The target is a bacterial 3-dehydroquinate dehydratase: MKILVVNGPNLNLLGTREPEIYGTVSMEELKGMIAGRALQIGAEVEFFQSNQEGEIIDFIHRYRDADGMIINPAALTHTSFAIRDAISAVDMTAVEVHLSNIHSREEFRRISLIAPVCIGQISGFGIGSYFLGLEALVNHLGKGNTPGVGNV

The starting binder is a 91-residue minibinder: GEARATLARDGDEKTVEVDDVEAEFRRDGDRVTATVEVEDDDTGEIERDTAVLYLKNPERMFQLGNAVITTAMRLNAKTGEAEVLVYAARR

The two are predicted to dock like this:
Amino acid sequence: MKILVVNGPNLNLLGTREPEIYGTVSMEELKGMIAGRALQIGAEVEFFQSNQEGEIIDFIHRYRDADGMIINPAALTHTSFAIRDAISAVDMTAVEVHLSNIHSREEFRRISLIAPVCIGQISGFGIGSYFLGLEALVNHLGKGNTPGVGNV
Amino acid sequence: GEARATLARDGDEKTVEVDDVEAEFRRDGDRVTATVEVEDDDTGEIERDTAVLYLKNPERMFQLGNAVITTAMRLNAKTGEAEVLVYAARR
């Protein structure tokens, strides 16, 4: 089982700035933690991060044969019809994740263009959102190979 | 980067390398001893550390040189094999 872990703009800086606010876990450490958890649940992961919408789209196209995707689109969450369309066009099974609770903010930040093409959204658990997203995705894919009645 | 290996039997050893990090895994029953080694870019010294992985503590992160290294193990209940992983990222 192969799962993509895609991170949008500025997430390469996780843990290198404001560690007292975002914790001390760097993106390098987070990737290792995700890879270790993936081993425990029988999945392999492919990581990608870009500040550019088009590179994220190209990555989704190139790895369209993956079993699923965890995506933190960062600011592109609220603006990218193109990423939304890429996910839909290749029928990627995706979980959207966010470090912060985007729903505790101004109303325009509560709107995700990505969520409608994802199987769910996990928001507000810090780096825990990635681990919860991985568990949710792997569980869904196990059920998806035996389609859930009434929801597929 | 990531590398994986399988330790099918008690006493098996495997060495893998990813991103110039060497990881040696040795199986002893349901436990795996992971030894990681990397050259410190700042000093040129070979840095090495070791940990024992087991069901209640199946993962260990190391910071050696400029590398962040995660080792992990999993026992496959169906096959009895131990699957091991090393993931390395450099700052």

The site on the target is a helical stretch from E28 to Q40, a loop at G42, and a strand from E44 to F47. The helix offers acidic E28 and E29 at one end, tiny G32, A35 and G36 along the middle, and greasy L39 beside polar Q40 at the other end. The binder meets this surface with side chains from its strands.

Every structure and every effect on binding described here is a computational prediction, with no measurement behind it. Each candidate is made from the best design so far, the baseline, and compared with it.

The first candidate is G65->K, at a binder loop position with no steady contact with the target. It is predicted to bind better. The lysine makes no steady contact either, but the interface shifts: the binder's Y87 gains a hydrogen bond to target E28 and its M61 reaches target M33, while its R4 and E83 ease away from L39. Replacing a flexible glycine may change how the loop sets up the neighboring strands, though the contacts give no direct explanation. K65 joins the baseline.

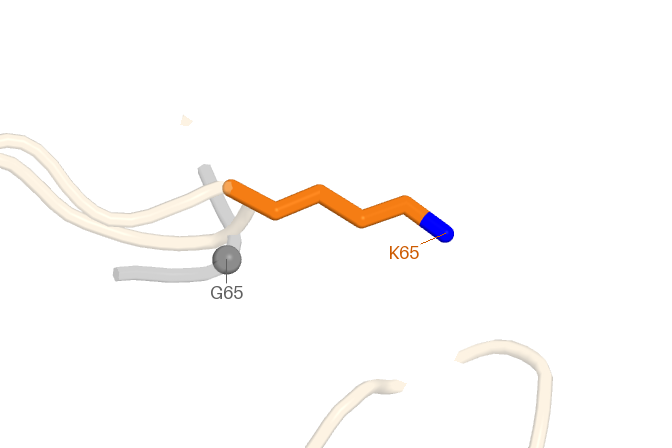
G65->K, with the old binder laid onto the new pose and no target residue near enough to draw; in close-ups the old side chain is gray, the new one orange and target residues blue. Only one of the repeated predictions is pictured each time, with dashes for its possible hydrogen bonds; the discussion ignores those that don't recur across predictions.

Next comes R4->Y in the binder's first strand, where the arginine hydrogen-bonds to the backbone of target A43. Predicted binding is about the same. The tyrosine lies against L39 and E44 and bonds to the backbone of V45 instead. Elsewhere, binder L85 loses L39, and binder E2 comes close to the like charge of target E46. The gains and losses plausibly cancel, and the baseline keeps its arginine.

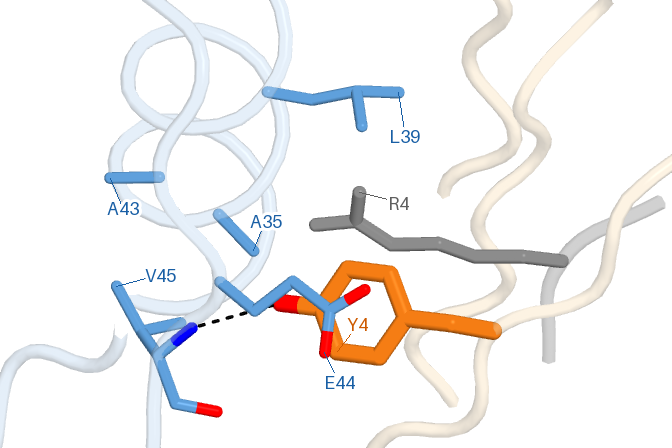
R4->Y, with target A35, L39, A43, E44 and V45.

The third candidate combines E2->Y, A72->G and L85->K. In the baseline, E2 grazes target A35 and V45, A72 grazes G36, L39 and Q40, and L85 rests on A35 and L39. The result is far inferior by the score. The binder adopts a different pose, with K85 in a salt bridge to E29, Y2 just brushing M33 and G72 making no steady contact. A charge may be unwelcome on the greasy A35 and L39 patch, but any of the three swaps could contribute.

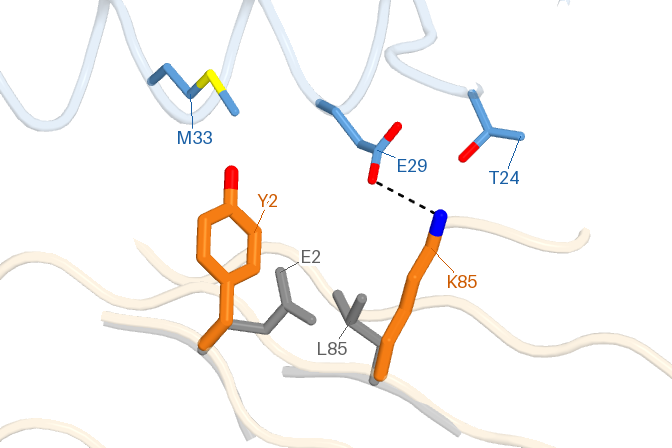
L85->K and E2->Y, with the old binder laid onto the new pose and target T24, E29 and M33 drawn.

R4->Y returns, now with D28->S. The binder's R4 bonds to the A43 backbone, while its D28, in the third strand, has no steady target contact. The score is essentially level with the baseline. Y4 again meets L39, E44 and the V45 backbone, and S28 stays out of the interface. Since the tyrosine alone gives the same outcome, the serine appears to add little. Neither swap is kept.

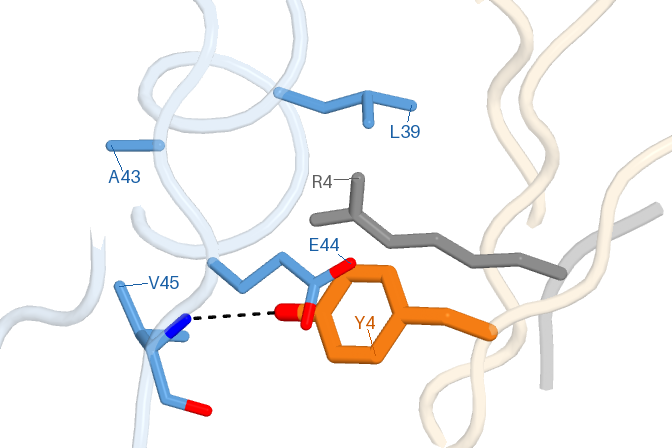
R4->Y, with target L39, A43, E44 and V45.

Y87->K changes a residue in the binder's eighth strand that hydrogen-bonds to target E28 and covers K31, G32, A35 and F47. This candidate is predicted to bind far worse, and no reliable pose emerges. Glycine and alanine leave a shallow stretch on a helix where a flat ring can lie close. A thin, flexible lysine probably cannot fill that space, and it brings a positive charge toward K31.

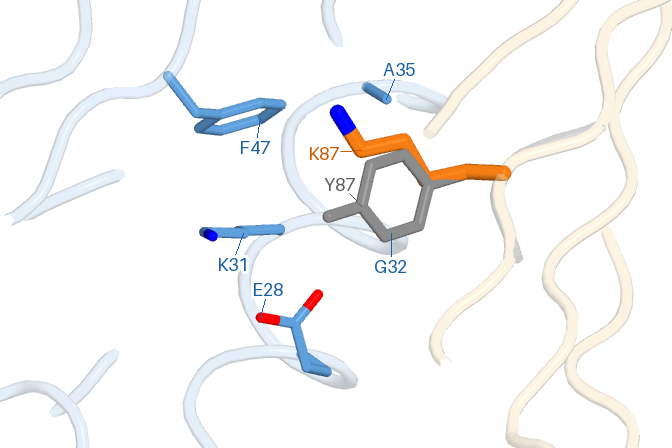
Y87->K, laid onto the baseline pose, with target E28, K31, G32, A35 and F47.

The following candidate pairs L85->W with Y87->E, replacing both the leucine on target A35 and L39 and the tyrosine that spans E28 to F47. Predicted binding is far weaker, with no trustworthy placement of the binder. Glutamate removes the ring and would put a negative charge near E28, while tryptophan may be too bulky for the leucine's spot. Their effects cannot be separated here.

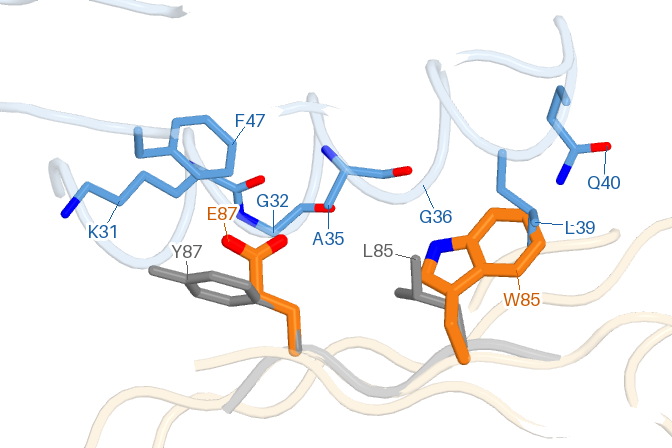
Y87->E and L85->W, laid onto the baseline pose, with target K31, G32, A35, G36, L39, Q40 and F47.

In the binder's sixth strand, E59->Q alters a side chain that sits against target G36. The score hardly moves. Glutamine has nearly the same shape and touches the same glycine, which suggests that the negative charge matters little here. The baseline stays as it is.

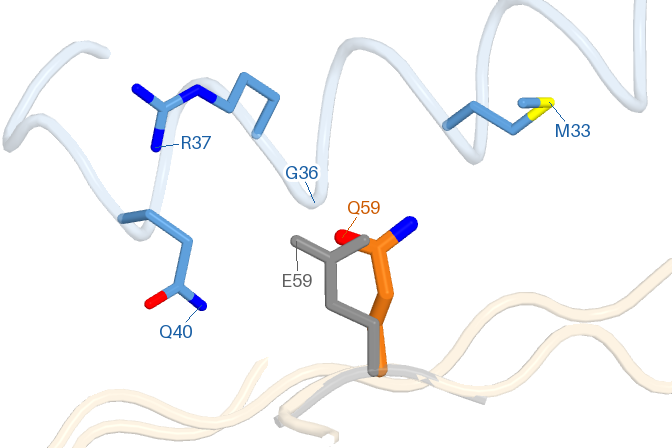
E59->Q, with target M33, G36, R37 and Q40.

A72->R, M73->Q and E83->Q arrive together. Binder A72 lightly touches target G36, L39 and Q40, M73 uses its backbone to hydrogen-bond to Q40, and E83 skims L39. By the score this candidate is far inferior, and its pose is too uncertain to read. A long arginine in place of an alanine so near the helix could crowd the interface, although no candidate tests that swap alone.

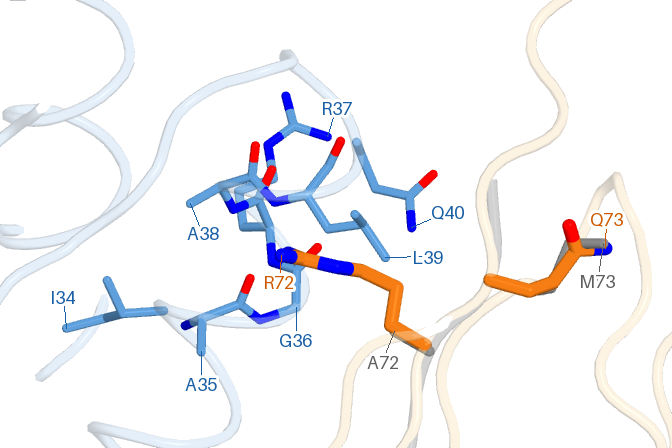
A72->R and M73->Q, laid onto the baseline pose, with target I34 through Q40.

Another candidate takes M73->V and Y87->F. The methionine's backbone bonds to target Q40, and the tyrosine bonds to E28 while lying over K31, G32, A35 and F47. The pair is predicted to bind worse. V73 preserves the backbone bond and F87 preserves the ring contacts, but without a hydroxyl the bond to E28 is gone. That loss is a reasonable suspect, though the valine may have its own cost.

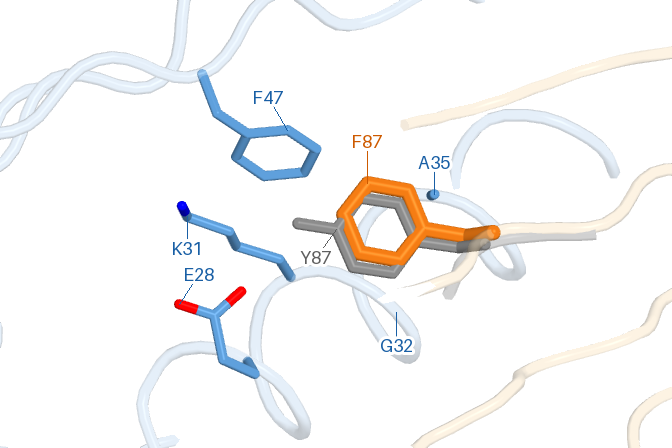
Y87->F, with target E28, K31, G32, A35 and F47.

R4->W puts a large aromatic in place of the arginine that bonds to the target's A43 backbone. Predicted binding is weaker. The tryptophan leans on E44 but makes no backbone hydrogen bond, and binder L85 and Y87 lose touch with L39 and A35, respectively. Arginine and tyrosine both reach the target's backbone with a polar tip, so that reach seems to matter more than ring size.

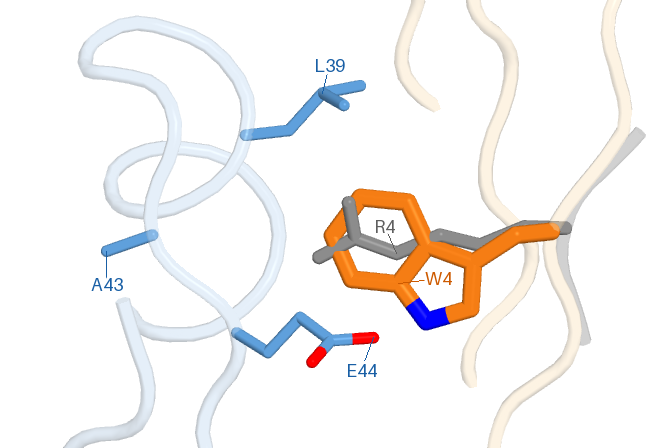
R4->W, with target L39, A43 and E44.

Then come R4->M, E83->S and R91->M. Besides the bond from R4 to target A43, these positions offer only glancing contacts, E83 with L39 and the terminal R91 with E29. The candidate is predicted to bind far worse and yields no dependable pose. Methionine cannot donate the side-chain hydrogen bond at position 4, and removing two arginines may make the binder less suited to an acidic site. The cause remains uncertain.

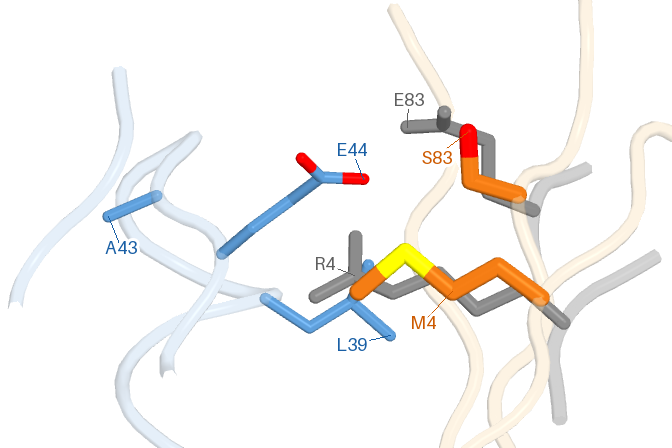
R4->M and E83->S, with target L39, A43 and E44.

The next set is R4->Y, E83->K and L85->V, all near target L39. R4 bonds to the A43 backbone, E83 skims L39, and L85 sits on A35 and L39. This combination is superior by the score. Y4 lies along E44 and bonds to the V45 backbone, K83 settles against L39, and the smaller V85 still covers A35 and L39. Binder R74 also gains a bond to the Q40 backbone.

Because Y4 alone is neutral, the gain presumably involves the other swaps. Valine suits a strand and may leave the tyrosine more room, while lysine replaces a negative charge near acidic E44. All three enter the baseline.

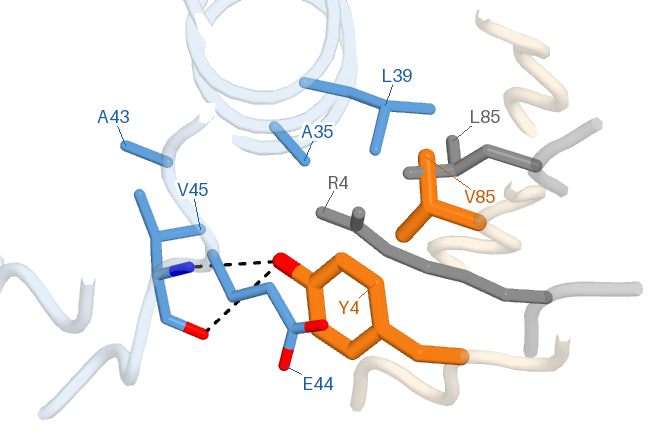
R4->Y and L85->V, with target A35, L39, A43, E44 and V45.

P58->V, E59->I and Y87->H are tried as a group. The binder's loop residue P58 rests against target Q40, E59 grazes G36, and Y87 now lies over E28, K31, G32 and F47. Predicted binding comes out weaker. V58 makes a backbone bond to Q40, I59 spreads across G36, R37 and Q40, and H87 hydrogen-bonds to E28. However, the smaller ring misses F47, and binder M73 and R74 lose their bonds to Q40. Those losses may outweigh the new contacts, with no single swap clearly responsible.

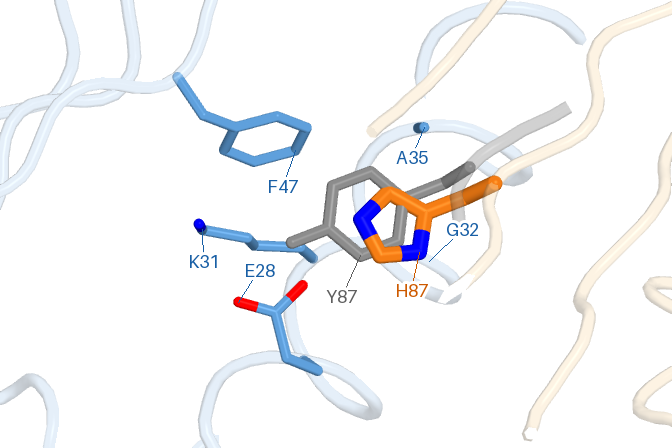
Y87->H, with target E28, K31, G32, A35 and F47.

E2->V is paired with L55->P. Binder E2 sits near the like charge of target E46, and L55 lies in a loop with no steady target contact. This candidate is predicted to bind better. Valine removes the close pairing of negative charges and makes a hydrophobic contact with F47, a plausible source of the gain. P55 stays clear of the target but could help by stiffening its loop. Both swaps are carried forward.

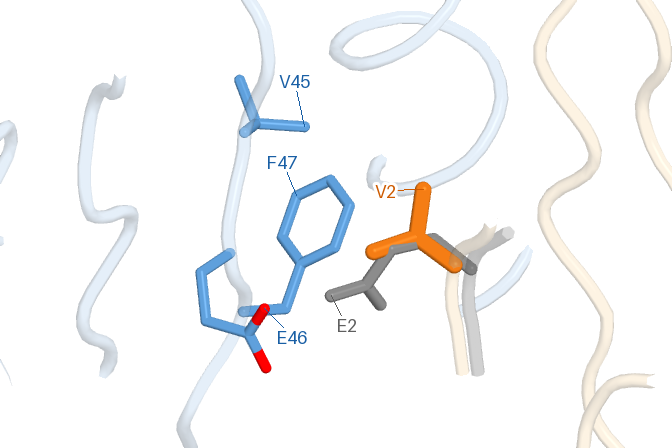
E2->V, with target V45, E46 and F47.

Y87->N places a small polar residue where the binder's tyrosine bonds to target E28 and contacts E28, K31, G32 and F47. It is far inferior by the score. Asparagine touches only G32. It can form hydrogen bonds in principle, but it is apparently too short to reach E28 or cover the surface out to F47.

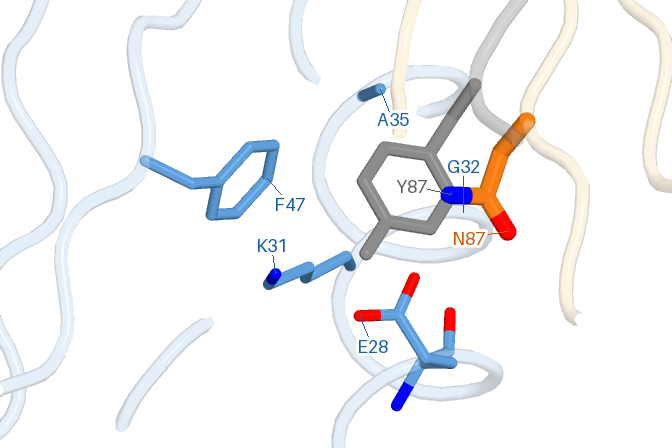
Y87->N, with target E28, K31, G32, A35 and F47.

M61->K comes with R74->L. The binder's methionine lies against target E29, and its arginine against L39 and Q40. Predicted binding is far weaker. Yet K61 forms a salt bridge with E29 and L74 still touches L39 and Q40, so the contacts do not explain the drop. Neither swap is kept.

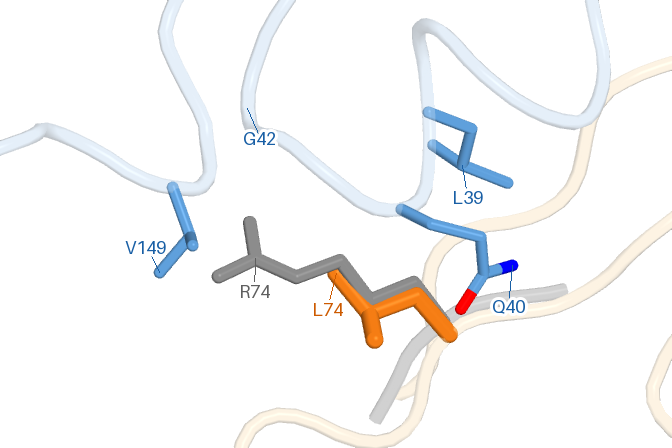
R74->L, with target L39, Q40, G42 and V149.

The best design overall carries E2->V, R4->Y, L55->P, G65->K, E83->K and L85->V. It is predicted to bind far better than the start, with a confidently modelled interface in which K83 also forms a salt bridge with target E44.

Its sequence is: GVAYATLARDGDEKTVEVDDVEAEFRRDGDRVTATVEVEDDDTGEIERDTAVLYPKNPERMFQLKNAVITTAMRLNAKTGEAKVVVYAARR

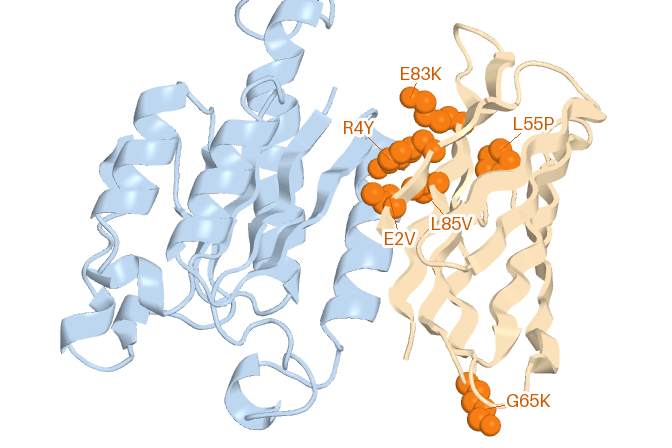
The whole final complex, with the target pale blue, the binder pale orange and the side chains that differ from the start shown as orange spheres.

Against this target, the predictions most clearly favor tyrosine at binder position 87, with a ring that covers K31, G32 and F47 and a hydroxyl that reaches E28. Lysine and asparagine there fare far worse, and every combination that replaces the tyrosine also falls behind. Along the target's strand, they favor a side chain at position 4 that can hydrogen-bond to the backbone, such as tyrosine or arginine, over tryptophan. The best design also has a small hydrophobe at 2 against F47, a modest one at 85 over A35 and L39, and lysine at 83 by E44, though each of these arrives with other swaps.

The remaining support comes from binder M61 and Q63 at target E29, A89 at E28, T70 over G32, and P58, the M73 backbone and R74 around Q40. Away from the contacts, lysine is favored over glycine at 65. The predictions suggest avoiding negative charges beside E44 and E46, and being wary of bulk or charge at 72 and 85. They also caution against relying on a new salt bridge to E29, since both candidates that gain one are predicted to bind far worse.